# Designing an antibody against ComFB

The target is the late competence development protein ComFB from Spongiibacter: MFVVNEATNLMEALVAEEFDAVQVSQRYDHHYVQDLYCLTMNALQPRYVRFVEEARKALTTEERSLLSASIQQAIHDAHALLATERRRLHRQAL

The starting antibody Fv, numbered sequentially along each chain, is: VH: EVQLQQSGAEVVRSGASVKLSCTASGFTITSYAMHWVKQRPEKGLEWIGWIPKGGSKTYVPKFQGKATMTADTSSNTAYLQLSSLTSEDTAVYYCNAHSGSSPFGENYWGQGTLVTVSA VL: DIVMTQSQKFMSTSVGDRVSITCKASQNVRFYLAWYQQKPGQSPKLMIYSASLRQTGVPDRFTGSGSGTDFTLTISNMQSEDLADYFCQQDYSLPFTFGAGTKLELK

Folding the sequences together gives this model.
Amino acid sequence: MFVVNEATNLMEALVAEEFDAVQVSQRYDHHYVQDLYCLTMNALQPRYVRFVEEARKALTTEERSLLSASIQQAIHDAHALLATERRRLHRQAL
Amino acid sequence: EVQLQQSGAEVVRSGASVKLSCTASGFTITSYAMHWVKQRPEKGLEWIGWIPKGGSKTYVPKFQGKATMTADTSSNTAYLQLSSLTSEDTAVYYCNAHSGSSPFGENYWGQGTLVTVSA
Amino acid sequence: DIVMTQSQKFMSTSVGDRVSITCKASQNVRFYLAWYQQKPGQSPKLMIYSASLRQTGVPDRFTGSGSGTDFTLTISNMQSEDLADYFCQQDYSLPFTFGAGTKLELK
């Protein structure tokens, strides 16, 4: 067992909340959702904490608003990247 | 060719029921989220509900009890049944399929079915 | 329900003009805003999704912008084939709701 086993990236929980709120898994296929999540997570500053629920409760209204806006923008940018890549691949296939 | 072909115009009496069909060609309806939309000139577009890919159907509250959405995978056809018809149900009804692959993926609309409710 | 408001029911325009159609959401819908075009006798056509992303085959002259509650569809260098009804729709929260539409007309 790795000696650090109590660290969790809080941003994973917050992104999951947003994905659930907009029903990403019901809208898009599994493959697209995986790519969207990876691009979204890689665009965010990680926030490693030991106790995710305590960390979530400790966020102020202002911090939660800023994090929510950052996550929403990251998801939007991820969609844009995937849309650009899909168009490029489609043109190459023609 | 990918198409959603809807059933023909209906003239039905107040109090009756009608069942509208939406048949897909070029794709399998269970691979898409299927939506139904009502359009009246003065009220615009109203979302009735959807059957998400692999999920449970959801209705807008005002259409609960009025509309019933079903699908038949063997005929690749989605259905919308409207019950206890009134003049408020006179509208064009569209089916819509959105692929689950991406937001820029396939977004297909049927041609619409006019339902006219007579007294 | 989230109310989508398009304050202009009609807009007069000319070929070559720049046209901006606005849409306001009664609640924050993030970027989950689509724009549809509808011509008489036709079904709606998706033009813009996720507030600013063009659907495949939509000309570059169509630009979507905004987030949260305030959104704009801009048509630069307006063409005669762009004369249509334009509807916004939020797909952030159920039930998904539409604006009442803005009809572009020739001056």

All structures and binding outcomes here are computational predictions, and none has been measured.

## The tip of CDR-H3

What happens when the heavy chain (HC) takes the edits P103Y and F104D together? The candidate is predicted to bind about as well as the starting design, which remains the current lead. HC P103 rests against the target's Y28, Y32 and H79, and HC F104 against its Y32, L82, A83 and R86. The new tyrosine only grazes target R86 and L89, and the aspartate finds no stable partner. These losses do not explain the unchanged outcome.

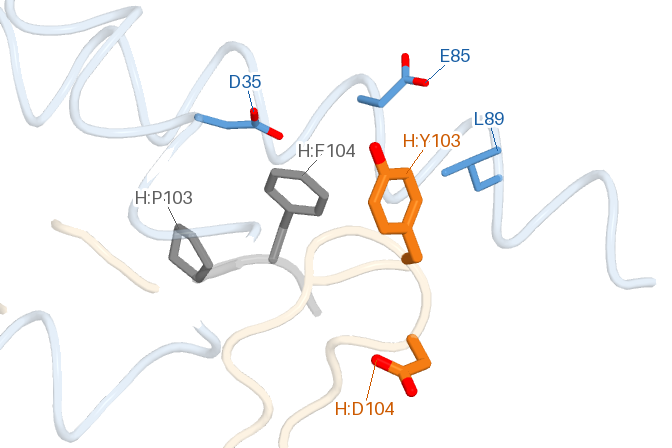
HC P103Y and F104D near target D35, E85 and L89, with the old binder laid onto the new pose, old side chains in gray, new ones in orange and target residues in blue. The close-ups each come from a single predicted structure, whose polar contacts are dashed; the text counts only contacts that most of the models share.

What about HC P103I alone? It is predicted to be neutral and is not kept. Isoleucine gives up the proline's contacts and just brushes target H90, while HC S102 leaves target Y32 and HC F104 leaves target L82 and A83. The tip seems able to rearrange at little predicted cost.

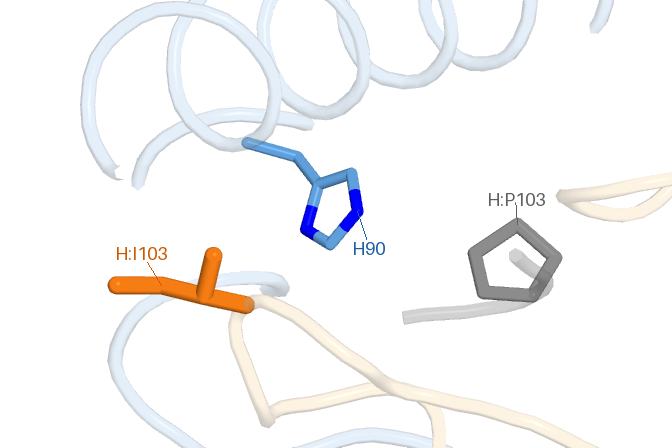
HC P103I near target H90, with the old binder laid onto the new pose.

Does a longer side chain next door, HC S102M, make a difference? This candidate scores level with the current lead, which stays. Methionine lies against target Y32 just as serine does, so its extra length finds no new partner.

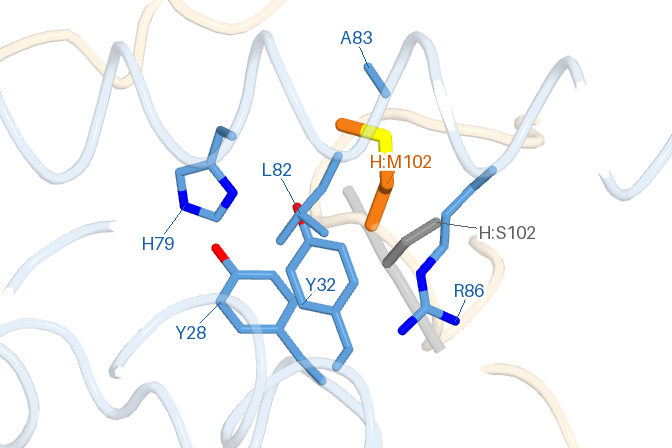
HC S102M among target Y28, Y32, H79, L82, A83 and R86.

## Around the target's S25 to D29

How does HC G54N, in CDR-H2, fare? It is predicted to bind better and becomes the current lead. Glycine has no lasting contact, whereas asparagine hydrogen-bonds to the backbone of target S25. HC W50 also settles against target Q26 and R27, and HC K53 forms a salt bridge with target D29. Engaging CDR-H2 apparently outweighs the losses: HC F104 leaves target Y32 and L82, and R54 of the light chain (LC) drops its backbone hydrogen bond to target R87.

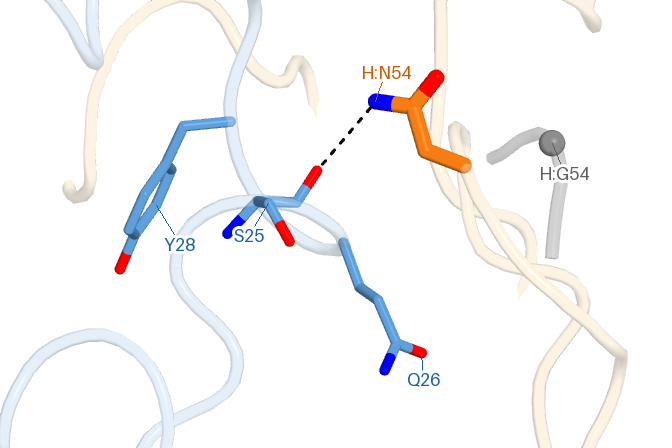
HC G54N beside target S25, Q26 and Y28.

What does HC G100I do in CDR-H3? The edit is predicted to be neutral and is set aside. Isoleucine preserves glycine's backbone-to-backbone hydrogen bond with target D29 and adds side-chain contact with target R27, Y28 and D29. The LC R54 bond returns, but the HC K53 salt bridge goes, so gains and losses may cancel.

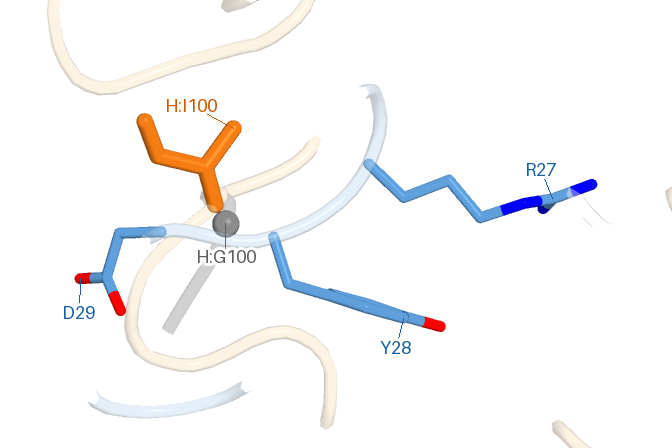
HC G100I beside target R27, Y28 and D29.

And if HC G100W is combined with LC F31N, in CDR-L1? The candidate is predicted to bind far worse and is dropped. In the current lead, HC G100 bonds to target D29 and LC F31 covers target Q72, Q73 and H76; after the edits, the complex cannot be modelled reliably. Tryptophan may be too bulky, or asparagine a poor substitute for the ring, but neither edit is tested alone.

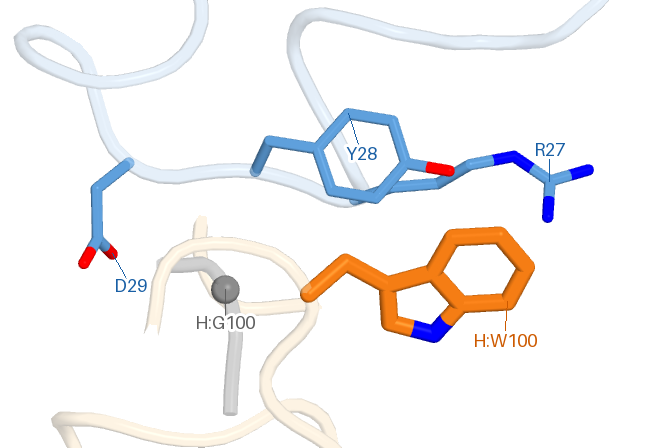
HC G100W near target R27, Y28 and D29, with the variant laid onto the earlier design's pose.

## The light-chain side and the base of CDR-H3

Does removing a framework hydroxyl through LC Y49F matter? Predicted binding is about the same, and the tyrosine stays. It only skims target A83, and phenylalanine has no consistent contact, so the position looks peripheral. The LC R54 bond to target R87 reappears without evident benefit.

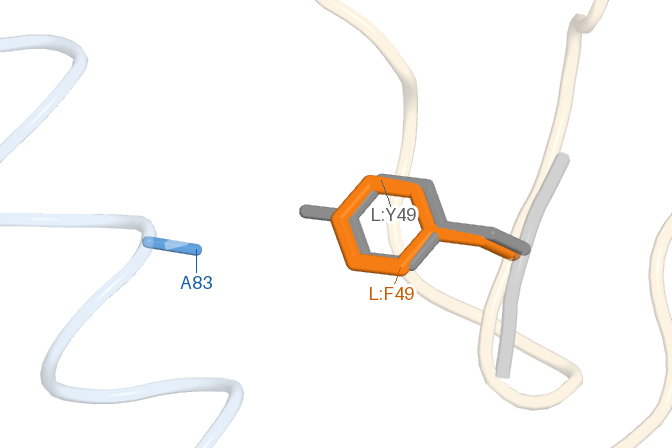
LC Y49F near target A83.

What follows from LC R30Y, in CDR-L1? This candidate scores far above the current lead and replaces it. Arginine forms a salt bridge with target E18 and touches target Q72; tyrosine gives up the bridge and lies against target A69 and Q72. Elsewhere, LC Y32 gains a hydrogen bond to target Q72, HC W50 reaches target Q23, and HC N54 pairs backbones with target Q26. A flat ring against the helix may seat the whole antibody better than a flexible charged side chain, whose salt bridge must compete with water.

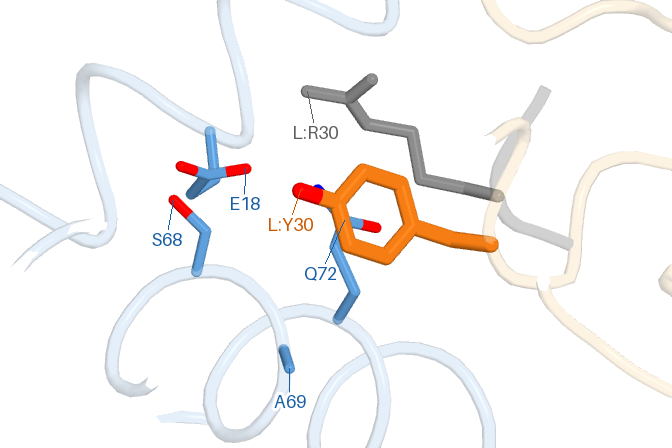
LC R30Y with target E18, S68, A69 and Q72.

How about a negative charge at the base of CDR-H3, with HC H98D? It is predicted to be neutral and is not carried forward. Neither residue holds a contact with the target, but the surroundings shift. HC G100 loses its bond to target D29 and HC P103 leaves target Y32 and H79, while HC K53, HC F104 and LC D91 gain contact with target Y28, H90 and R27, respectively.

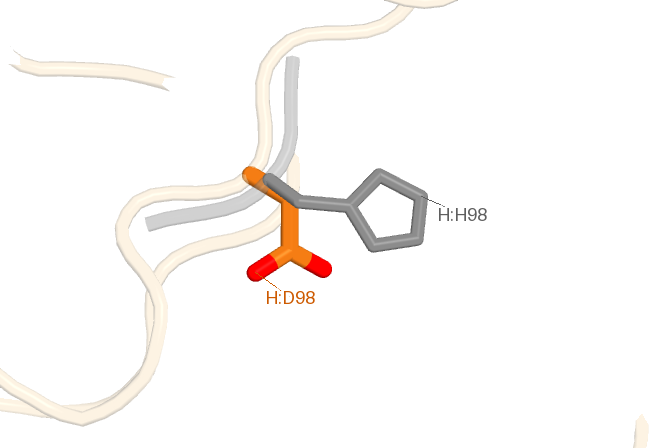
HC H98D, with no target residue close enough to be drawn.

What if two tyrosines turn aliphatic, through LC Y32I and, in CDR-L3, LC Y92L? The pair is predicted to be strongly deleterious and is discarded. Both rings lean on target V22, and LC Y32 also touches and hydrogen-bonds to target Q72. Isoleucine keeps only V22, leucine merely grazes target A21, V22 and Q23, and LC S50 loses a hydrogen bond to target H76. The rings' breadth and the lost hydroxyl bond probably matter, though the cost cannot be divided between the edits.

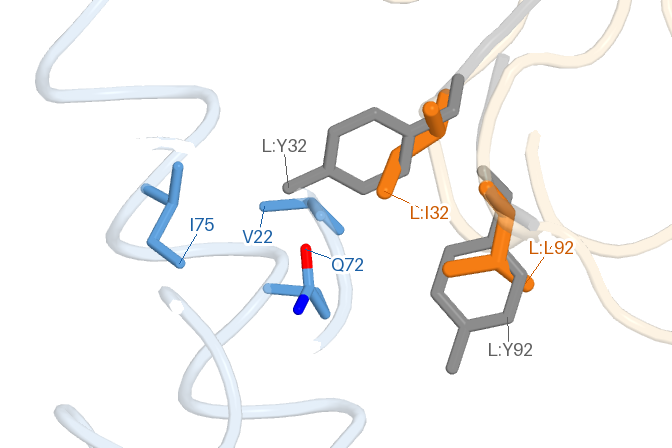
LC Y32I and Y92L beside target V22, Q72 and I75.

## CDR-H2 and the neighboring loops

Where does HC P52G, in CDR-H2, lead when paired with HC F104Y? The candidate scores about the same as the current lead, and neither edit is kept. Glycine nearly loses the proline's contact with target Q26, while tyrosine retains target A83 and R86 but not L82. HC K53 trades its salt bridge for contact with target Q26 and Y28, and HC N54 trades its hydrogen bonds for simple contact with Q26.

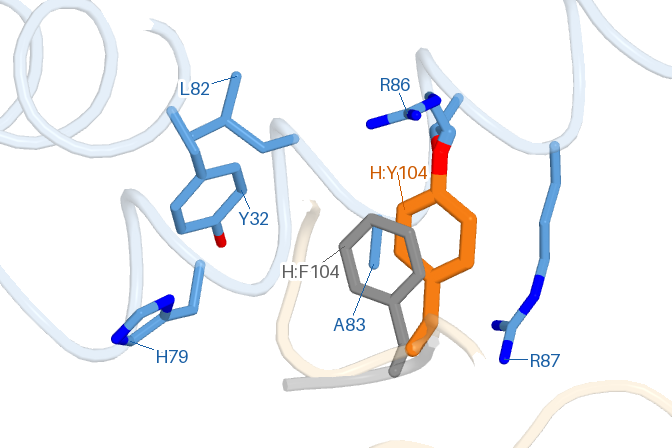
HC F104Y among target Y32, H79, L82, A83, R86 and R87.

Is HC P52G any different by itself? It too is predicted to be neutral, so proline stays. Glycine again hardly reaches target Q26, HC K53 moves against that residue, and HC N54 loses its bonds to target S25 and Q26. The similar outcomes suggest that HC F104Y changes little.

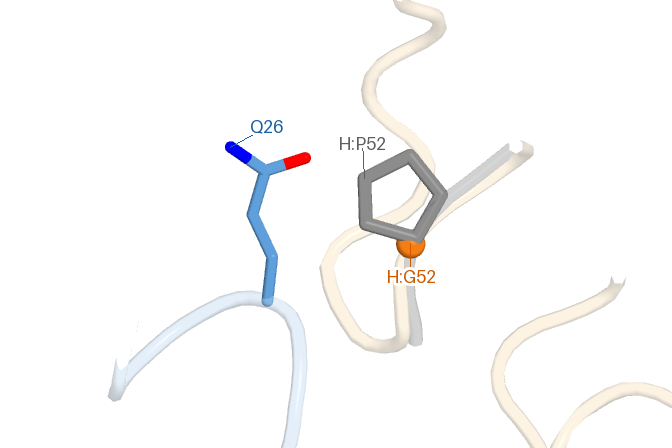
HC P52G beside target Q26.

What does the smaller, polar side chain of LC F31T bring? Predicted binding holds level, and the edit is passed over. Phenylalanine spans target Q72, Q73 and H76, whereas threonine touches only H76 but hydrogen-bonds to it. That bond may make up for the lost surface.

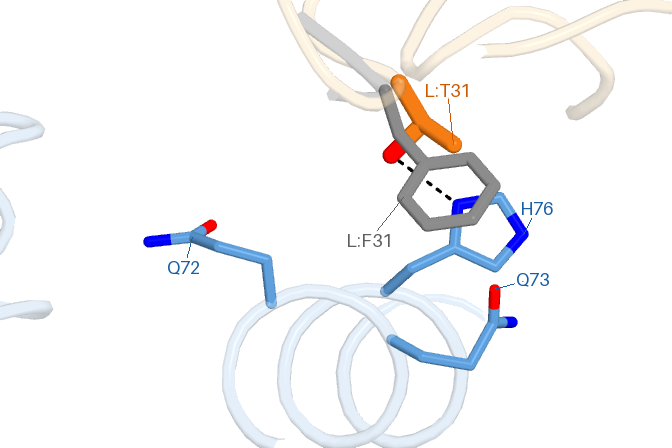
LC F31T beside target Q72, Q73 and H76.

Back in CDR-H2, how does HC P52S compare? It is predicted to bind much like the current lead, which stands. Serine keeps the contact with target Q26, and LC D91 and LC F96 gain contact with target R27 and Q23, respectively. HC N54 again loses its hydrogen bonds, suggesting that proline shapes the loop for them but that they are dispensable in this lead.

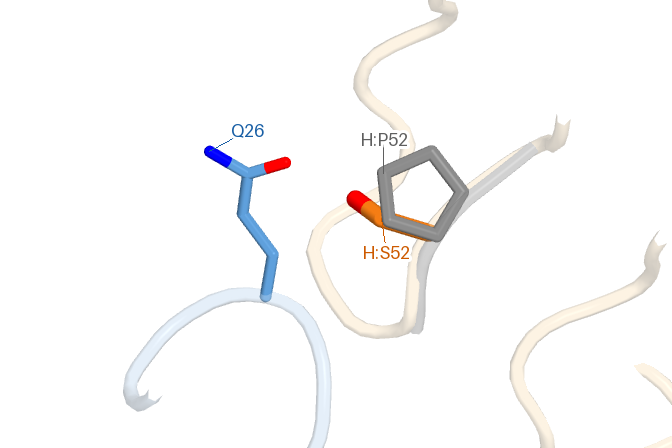
HC P52S beside target Q26.

What comes of a positive charge in CDR-H3, with HC S99R? The edit is predicted to be neutral and is left behind. Serine only brushes target R27 and Y28; arginine reaches target D29 but forms no salt bridge. HC K53 loses its own bridge to D29 and bonds to the backbone of target Y28, while HC S102 leaves target Y32. Contacts seem to be exchanged without net gain.

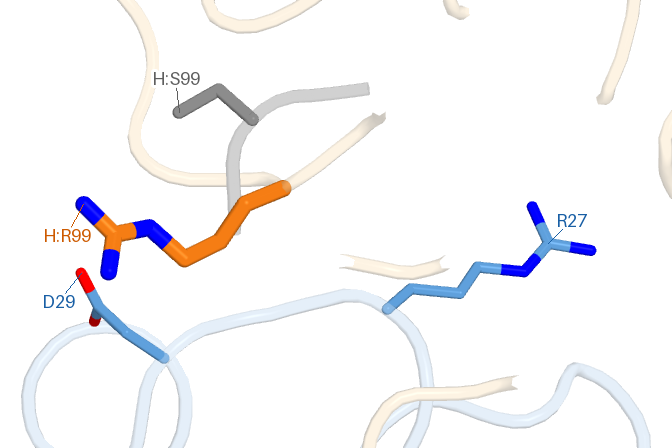
HC S99R near target R27 and D29.

## CDR-L2 and edits across the interface

How do LC Y32H and, in CDR-L2, LC L53V behave together? The candidate scores below the current lead and is not adopted. Histidine keeps target V22 and the hydrogen bond to target Q72, but not the tyrosine's broader contact with Q72. Leucine rests on target H79 and A80, while the shorter valine leaves both and only skims target R87. Either shrinkage could be responsible, and new CDR-L3 contacts with target Q23 apparently do not compensate.

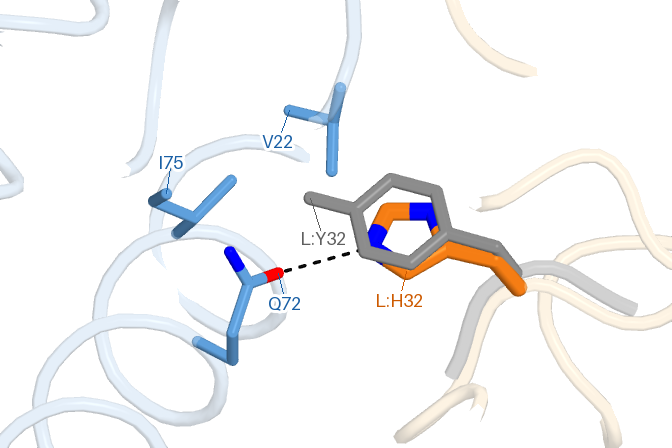
LC Y32H beside target V22, Q72 and I75.

What happens when HC G100I returns alongside LC S52N, in CDR-L2? The pair is predicted to be beneficial and becomes the current lead. Isoleucine again lies along target R27, Y28 and D29 and keeps the backbone bond. LC S52 by now only grazes target H76, and the longer asparagine hydrogen-bonds to it. The HC K53 salt bridge and the HC N54 bond to target Q26 are lost. Since HC G100I was neutral on an earlier lead, the asparagine may matter, but it is never tested alone.

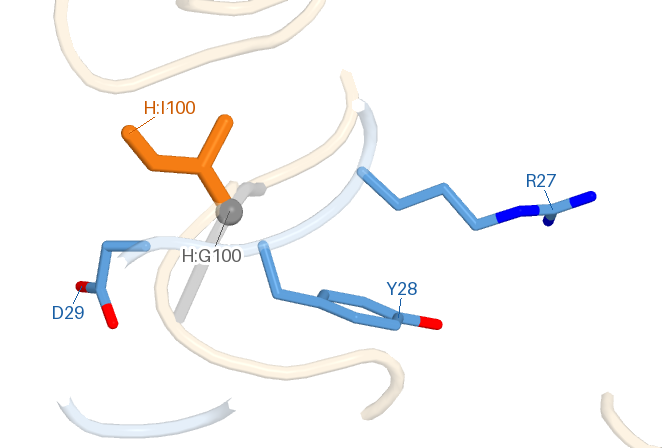
HC G100I against target R27, Y28 and D29.

## The interface as a whole

The best design carries HC G54N, HC G100I, LC R30Y and LC S52N. It is predicted to bind far better than the start, with a confidently modelled interface.

Its sequence is: VH: EVQLQQSGAEVVRSGASVKLSCTASGFTITSYAMHWVKQRPEKGLEWIGWIPKNGSKTYVPKFQGKATMTADTSSNTAYLQLSSLTSEDTAVYYCNAHSISSPFGENYWGQGTLVTVSA VL: DIVMTQSQKFMSTSVGDRVSITCKASQNVYFYLAWYQQKPGQSPKLMIYSANLRQTGVPDRFTGSGSGTDFTLTISNMQSEDLADYFCQQDYSLPFTFGAGTKLELK

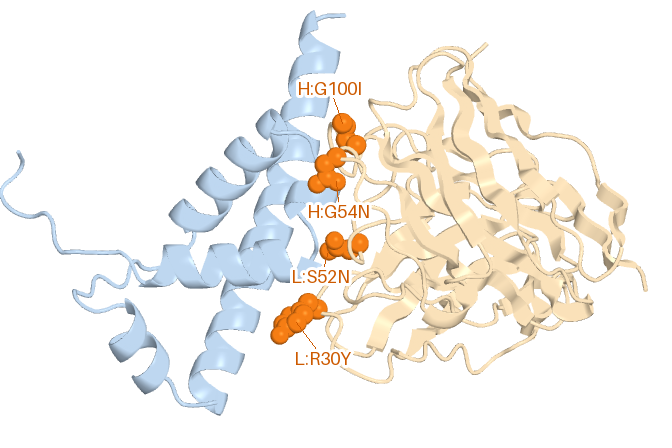
The whole final complex, with the target in pale blue, the binder in pale orange and side chains that differ from the start as orange spheres.

The predictions favor aromatic side chains around target V22 and Q72. Tyrosine at LC 30 gives the largest single-edit gain and ends up against target S68, A69 and Q72, with LC Y32 and LC Y92 covering V22. Target H76 appears to suit hydrogen-bonding partners, here LC N52 and the backbone of LC S50, while LC L53 supplies nonpolar contact with target H79 and A80.

Along target Q23 to D29, the favored design combines the ring of HC W50, a salt bridge from LC D91 to R27, and a backbone bond from HC I100 to D29. Asparagine is preferred to glycine at HC 54, although its own bonds come and go. HC 52 and HC 102 to 104 tolerate the replacements tried.

The predictions argue against shrinking LC Y32 together with LC Y92 or LC L53, and against pairing tryptophan at HC 100 with asparagine at LC 31. Added heavy-chain charges bring no predicted gain, and the salt bridges to target E18 and D29 appear expendable.